A binder for this Pseudomonadota transcriptional regulator faced two kinds of chemistry: a strand edge whose backbone offered hydrogen bonds, and an oily surface beside it, bordered by arginines. The starting miniprotein met the edge with its first strand and the oily surface with its second helix. All structures and binding effects here were computed, and none was measured.

Target sequence: MHLRTIWFASMQSLAEMLSDENRALLRVIADTKPDSISALAKTTGQKSGELRRTLKKMSNCGVVELQRGRNHLRPVAKAVEFRIVILDSG

Starting binder: MTRYERVKRLLEELKKSGIKFEIELENVAEGKALVISYDPEKKTLTIRIYDYETGTYTDVDLSDLDEDILEDIELALDFVLFYSDLFDVEEEQ

Backbone model:
């Protein structure tokens, strides 16, 4: 059994991840399970470039996983257990 | 409702979800981290302070934590609850 680790550099980074935009994006990813970033862009109406930058930030902290290949984005977290680490609290 | 009461309510919601989770807040004090862990199989919630110098854990009560730490815990629990709801294993219907 492996804990999936999601980590944030600070409480501020955690708060930024909980923005309305990020929560909505994560909900769309979870609900629609897009096959590609392009498909996600069509669903959300966001530009692919902006979306890639946002998804890279989310991937760097472990919130989403982007699978390499032929432009496929695969929704990640089927985590039954996970760990949140905040490096600079308080 | 106080932060203490909100944190307790969030913990109860997460316990009902049956998800195993751990929250680690590093540097809550000099050389110390706060660790909250829930094991749904044993239904055991622990709240501990880890001391980097001694390498030991000490159990603490939620009621003994400072308001600033409770605020950080509340935000972390909000994230855990939100995130756990996104990727429920029952979505396979």

Each mutant was compared with the parent, the best design up to that point. Mutations always refer to the binder.

## Mutant 1

What p.Glu22Gln/p.Val80Ser produced was far weaker predicted binding. Binder Glu22 had formed a salt bridge with target Arg83, and binder Val80 had rested against target Ile84. The mutant had no reliable pose; losing the charge, the nonpolar contact or both could have been responsible.

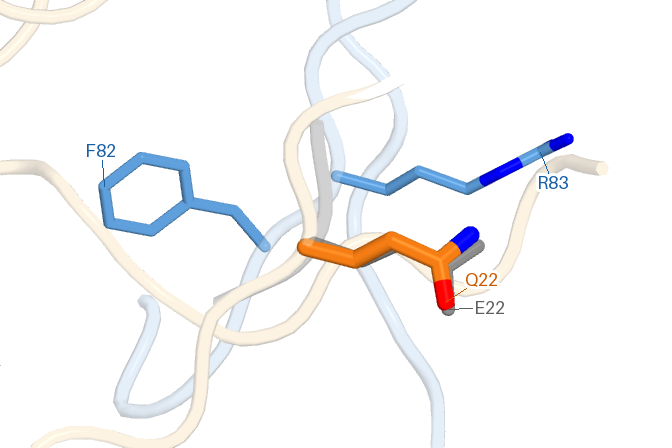
Binder p.Glu22Gln on the parent's pose near target Phe82 and Arg83, with the old side chain gray, the new orange and the target blue. Dashes in these pictures mark polar contacts in a single prediction; the text follows the consensus of the predictions, so the two can differ.

## Mutant 2

Predicted affinity for p.Phe21His/p.Glu26Asp fell steeply, and the complex could not be modelled with confidence. Binder Phe21 had only grazed the target, whereas Glu26 had lain against target Val85 and Leu87. Aspartate may have been too short, or histidine may have unsettled the binder's own fold.

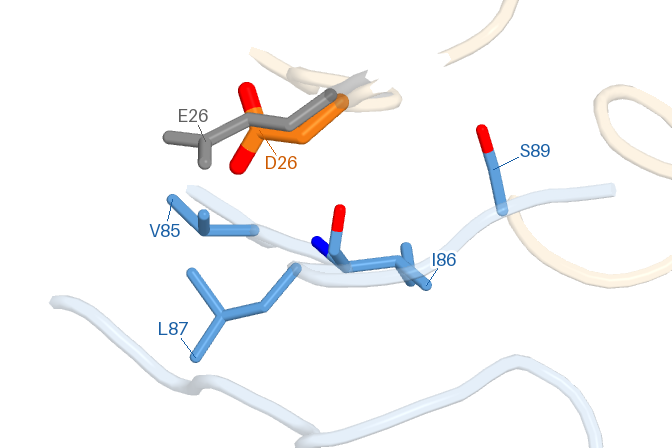
Binder p.Glu26Asp on the parent's pose, with target Val85, Ile86, Leu87 and Ser89.

## Mutant 3

Modelled binding for p.Ser84Asp seemed far weaker than the parent's. Binder Ser84 had touched target Phe82, and aspartate left no dependable pose. A carboxylate was probably costly to strip of water beside that ring.

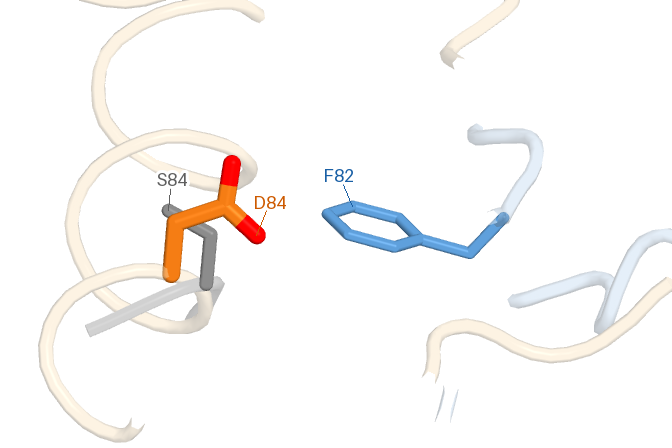
Binder p.Ser84Asp on the parent's pose, with target Phe82.

## Mutant 4

With p.Glu24Pro/p.Phe87Asn came much weaker predicted binding and no settled pose. Binder Glu24 had paired with target Arg83 and hydrogen-bonded to the backbone of target Ile84 and Ile86. Proline has neither the charge nor a backbone NH. Asparagine also removed the ring covering target Ala30 and Ala77, so either mutation was suspect.

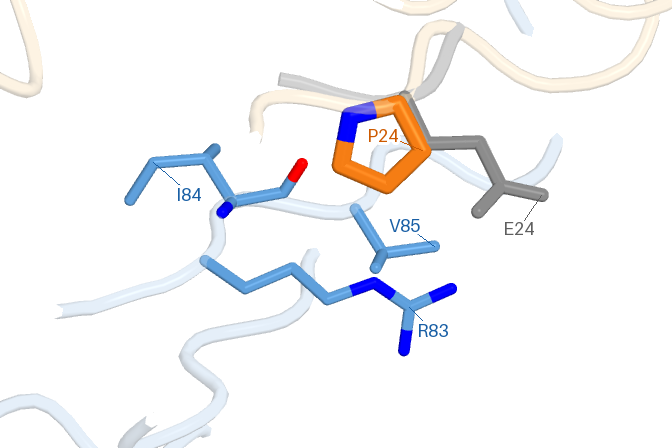
Binder p.Glu24Pro on the parent's pose, with target Arg83, Ile84 and Val85.

## Mutant 5

Predicted affinity for p.Leu86Ile stayed about the same. Both isomers nestled against target Leu26, Arg27 and Ala30. Binder Val89 also reached target Ala79, but the starting design remained the parent.

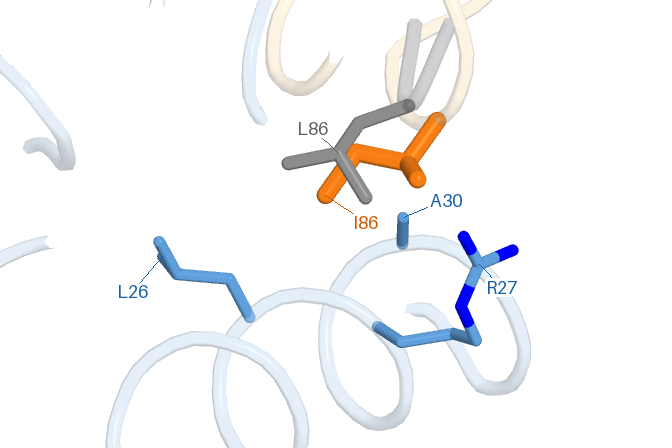
Binder p.Leu86Ile with target Leu26, Arg27 and Ala30.

## Mutant 6

Modelled binding for p.Asp72Lys seemed stronger, making it the new parent. Lysine kept aspartate's contact with target Met11 and added a hydrogen bond to the backbone of target Ser89. Binder Asn27 and Val28 also gained contacts with the target's tail. The longer, positive side chain may have secured that tail, outweighing a lost salt bridge between binder Lys20 and target Glu81.

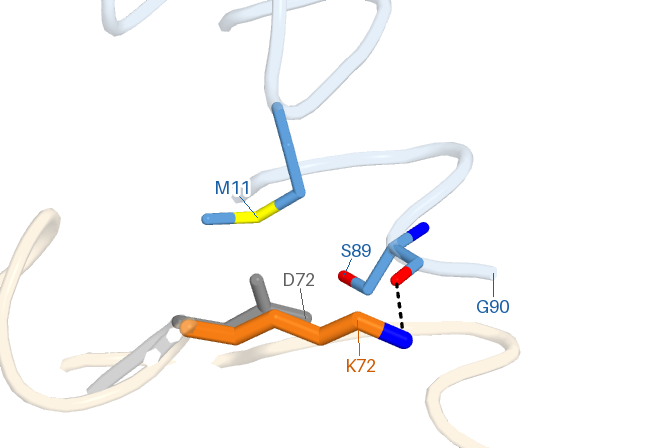
Binder p.Asp72Lys with target Met11, Ser89 and Gly90.

## Mutant 7

What p.Ala76Asn/p.Ser84Tyr produced was far weaker predicted binding, without a credible pose. Binder Ala76 had brushed target Leu14, and Ser84 had adjoined target Phe82. Both replacements were larger, so crowding was plausible at either site.

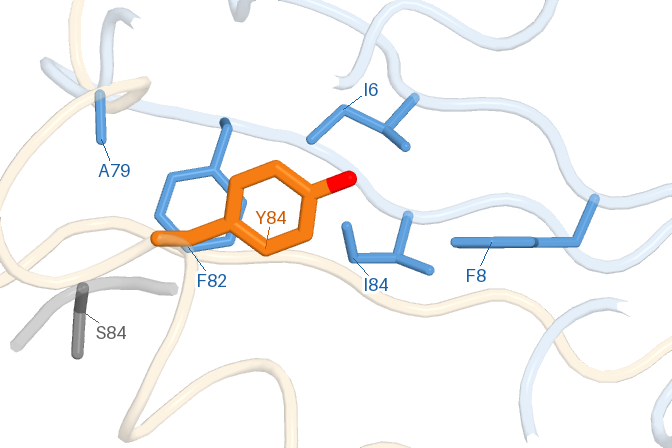
Binder p.Ser84Tyr on the parent's pose, with target Ile6, Phe8, Ala79, Phe82 and Ile84.

## Mutant 8

Predicted affinity for p.Glu26Gln/p.Val89Arg rose, and both mutations were carried forward. Glutamine preserved glutamate's packing on target Val85 and Leu87 and its backbone bonds. Binder Val89 had lacked a steady partner, while arginine leaned on target Arg27 despite their like charges. Added packing or reduced negative charge near the target's acidic tail might have helped, but neither mutation was tested alone.

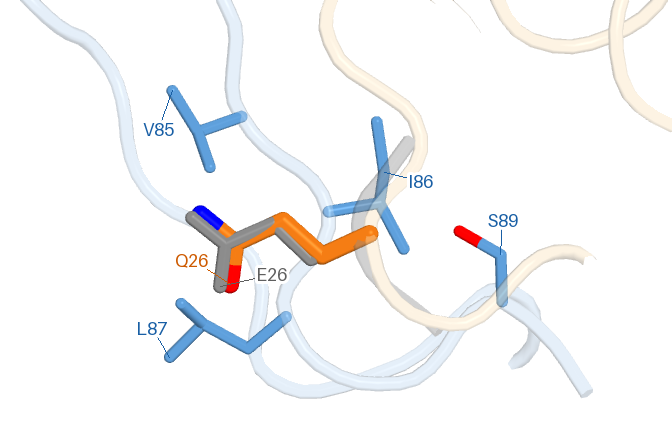
Binder p.Glu26Gln with target Val85, Ile86, Leu87 and Ser89.

## Mutant 9

Modelled binding for p.Lys72Asp/p.Arg89Phe seemed weaker than the parent's. Aspartate still touched target Met11 but bonded to target Gly90 instead of Ser89, and binder Asn27 lost its own bond to that glycine. Phenylalanine found no steady partner. The result fitted the earlier benefit of lysine, although losing arginine may have contributed.

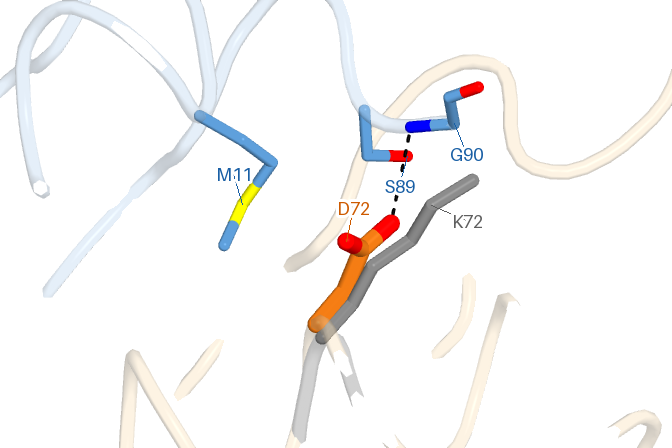
Binder p.Lys72Asp with target Met11, Ser89 and Gly90.

## Mutant 10

On this later parent, p.Leu86Ile produced tighter predicted binding and was kept. Isoleucine again met target Leu26, Arg27 and Ala30, but binder Tyr83 gained a hydrogen bond to target Arg4, and binder Phe87 reached target Leu26. Other contacts went, including binder Asp85's salt bridge with target Arg27. The branched side chain may have reseated the helix, with a benefit that depended on the intervening mutations.

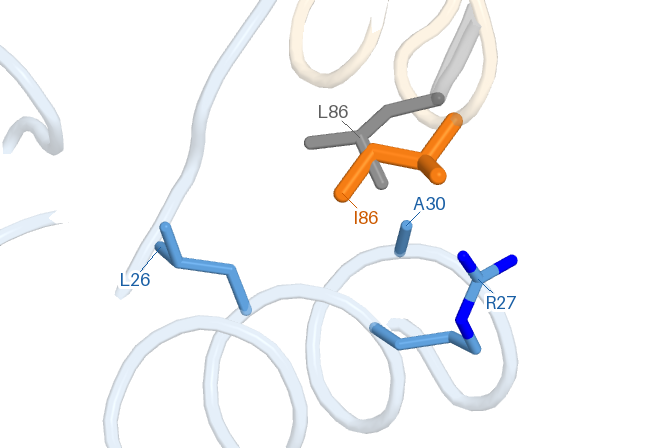
Binder p.Leu86Ile with target Leu26, Arg27 and Ala30.

## Mutant 11

Predicted affinity for p.Glu24Asp/p.Glu91Tyr held roughly steady, so the parent stayed. The shorter acid kept the salt bridge to target Arg83 and the strand pairing. Tyrosine gave up glutamate's contact with target Val80, apparently at little cost.

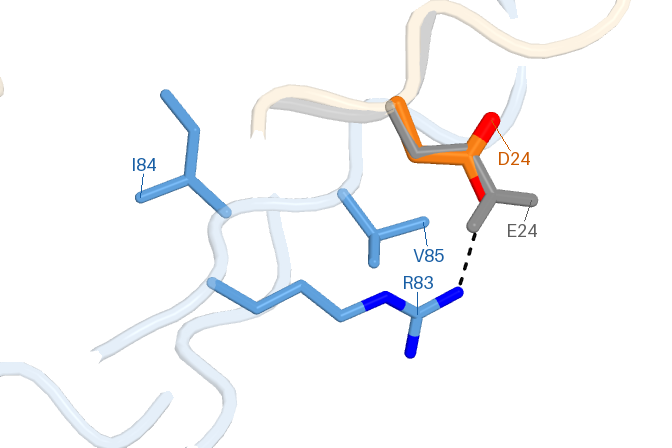
Binder p.Glu24Asp with target Arg83, Ile84 and Val85.

## Mutant 12

Modelled binding for p.Ser84Ile seemed level with the parent's, and it was not adopted. Serine had by now only skimmed target Ala79, whereas isoleucine pressed on target Phe82. Gains and losses elsewhere may have cancelled. This position thus accepted a moderate nonpolar group, though it had rejected aspartate.

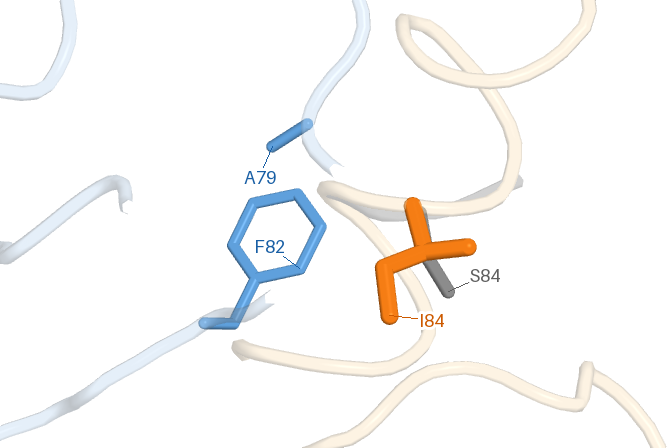
Binder p.Ser84Ile with target Ala79 and Phe82.

## Mutant 13

What p.Lys20His/p.Ile23Val produced was tighter predicted binding, and it became the parent. Lysine had simply rested on target Glu81. Histidine hydrogen-bonded to it, touched target Leu3 and paired its backbone with target Phe82. Valine retained isoleucine's contact with target Ile84. The new contacts pointed to histidine, but the mutations were never separated.

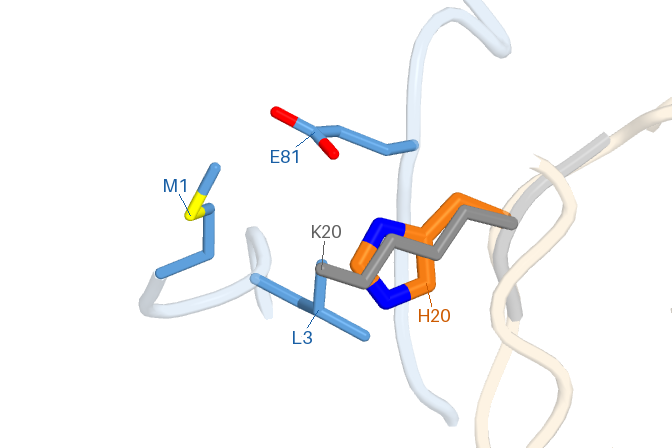
Binder p.Lys20His with target Met1, Leu3 and Glu81.

## Mutant 14

Predicted affinity for p.Val23Arg dropped sharply, and no trustworthy pose emerged. Valine, like isoleucine before it, had made a nonpolar contact with target Ile84. Arginine probably forced a long, charged group into that oily space.

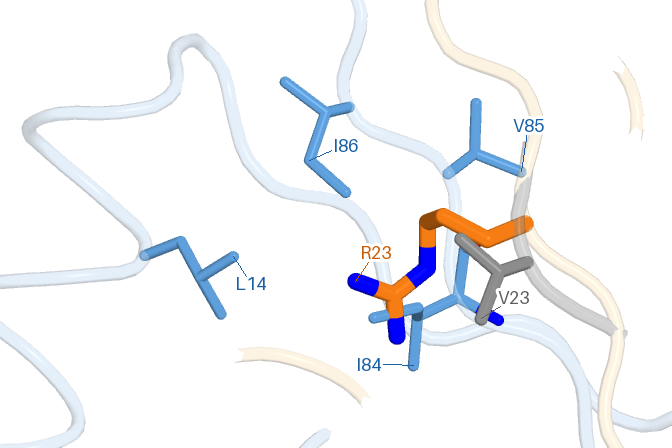
Binder p.Val23Arg on the parent's pose, with target Leu14, Ile84, Val85 and Ile86.

## Mutant 15

Modelled binding for p.Asn27Asp seemed about equal to the parent's, which was retained. Aspartate kept the backbone bond to target Gly90, but lost asparagine's bond to target Leu87 and sat near the like charge of target Asp88. The contacts did not explain why this cost so little.

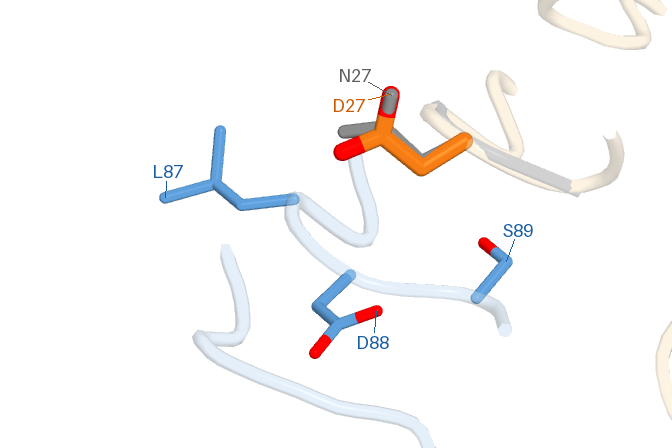
Binder p.Asn27Asp with target Leu87, Asp88 and Ser89.

## Mutant 16

With p.Leu25Tyr/p.Tyr83Glu came far weaker predicted binding. At binder position 25, tyrosine kept leucine's contact with target Ile86 and added target Met11 and Asp88. Binder Tyr83, however, had touched target Arg4, Ile6, Val63, Ala79 and Phe82, hydrogen-bonding to Arg4 and the Val63 backbone. Glutamate retained only Phe82. Emptying that pocket was the likelier cause, though the strand's contacts shifted too.

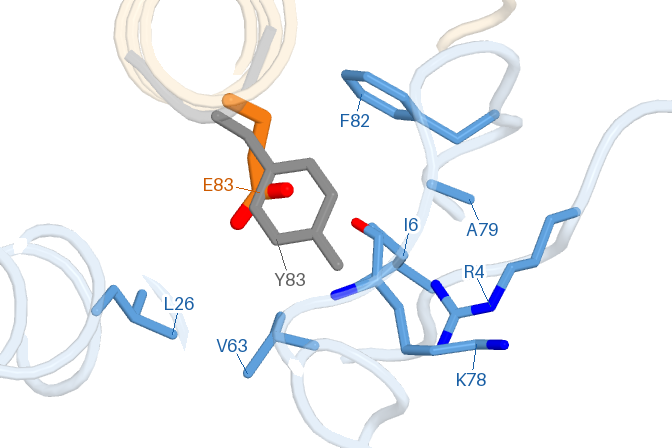
Binder p.Tyr83Glu with target Arg4, Ile6, Val63, Ala79 and Phe82.

## Mutant 17

Predicted affinity for p.Leu25Gln/p.Phe79Leu plunged, leaving the pose uncertain. Binder Phe79 had sat among target Ile6, Phe8, Leu14, Leu18 and Ile84, a hollow that leucine might have underfilled. Glutamine simultaneously put a polar amide where binder Leu25 had met target Ile86.

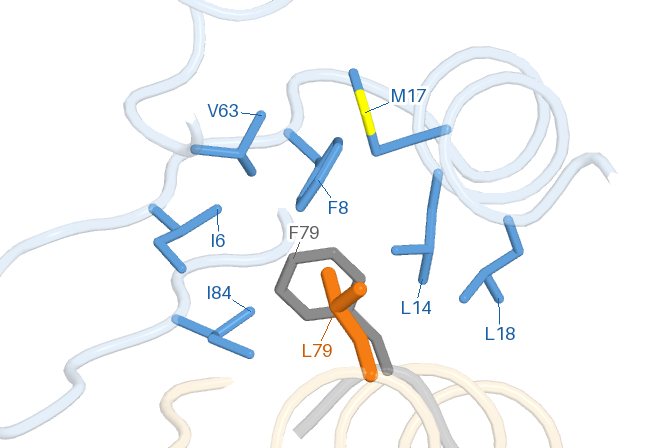
Binder p.Phe79Leu on the parent's pose, with target Ile6, Phe8, Leu14, Leu18 and Ile84.

## Mutant 18

Modelled binding for p.Leu25Phe/p.Tyr83Trp seemed far below the parent's. Phenylalanine kept target Ile86 and added Met11 and Ser89. Tryptophan touched target Leu26, Val63 and Phe82 but lost both of tyrosine's hydrogen bonds, while binder Phe87 slipped off target Leu26 and Ala30. Extra aromatic bulk apparently could not replace a good fit, although the two mutations' shares were unresolved.

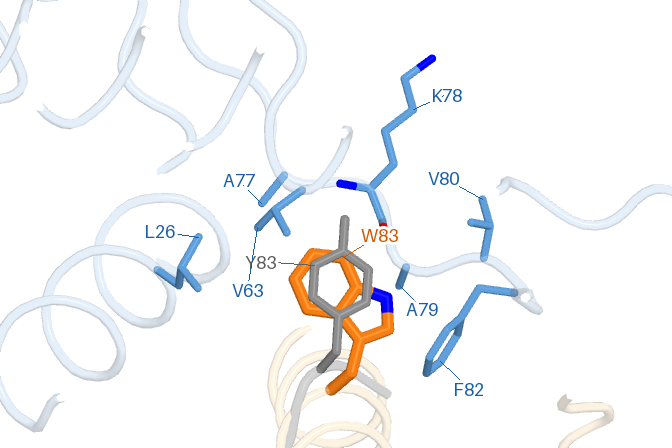
Binder p.Tyr83Trp with target Leu26, Val63 and Phe82.

## Mutant 19

What p.Phe21Met/p.Asn27Met produced was much weaker predicted binding. Binder position 21 hardly touched the target with either residue. Methionine at 27 lost asparagine's bonds to target Leu87 and Gly90, and binder Val23 left target Ile84. A loosened tail or disturbed packing within the binder could have explained the loss.

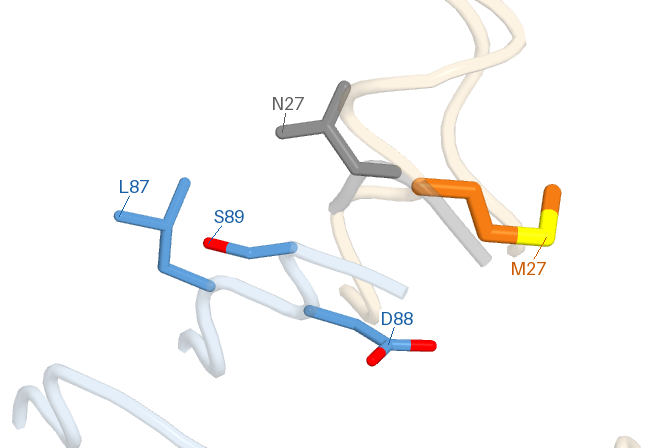
Binder p.Asn27Met with target Leu87, Asp88 and Ser89.

## The design and its target

The best design was mutant 13, carrying p.Lys20His/p.Ile23Val/p.Glu26Gln/p.Asp72Lys/p.Leu86Ile/p.Val89Arg. Its interface was modelled with confidence, and its predicted binding was far stronger than the starting design's.

Final binder: MTRYERVKRLLEELKKSGIHFEVELQNVAEGKALVISYDPEKKTLTIRIYDYETGTYTDVDLSDLDEDILEKIELALDFVLFYSDIFDREEEQ

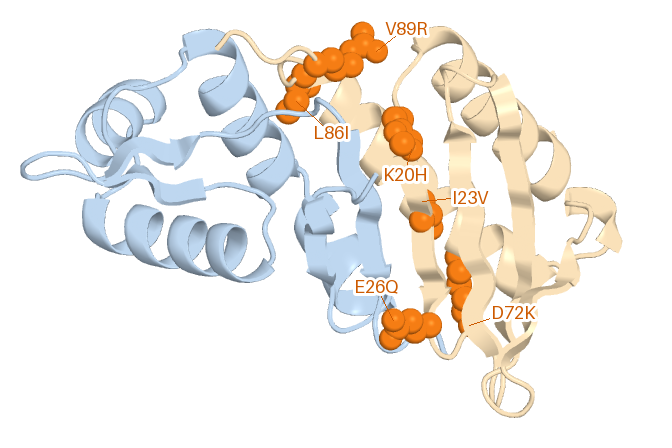
The final complex, with the target pale blue, the binder pale orange and the side chains that differ from the start as orange spheres.

The predictions favored unbroken backbone pairing from binder positions 20 to 27 along the target's strand and tail. The best strand had histidine at 20 beside target Glu81, acids at 22 and 24 facing target Arg83, and aliphatic residues at 23 and 25 against target Ile84 and Ile86. Glutamine at 26 and asparagine at 27 continued it, with aspartate tolerated at 27.

On the binder's helix, the predictions favored lysine at 72 reaching the target's tail, Leu75 and Phe79 on the oily surface, and Tyr83 combining packing with hydrogen bonds. Ile86 and Phe87 covered the target helix around Leu26 and Ala30.

The clearest things to avoid were arginine at binder position 23 and aspartate at 84, each damaging alone. Paired mutations also cautioned against proline in the strand, polar replacements for nonpolar contacts, and changes to binder Phe21, Leu25, Phe79 or Tyr83.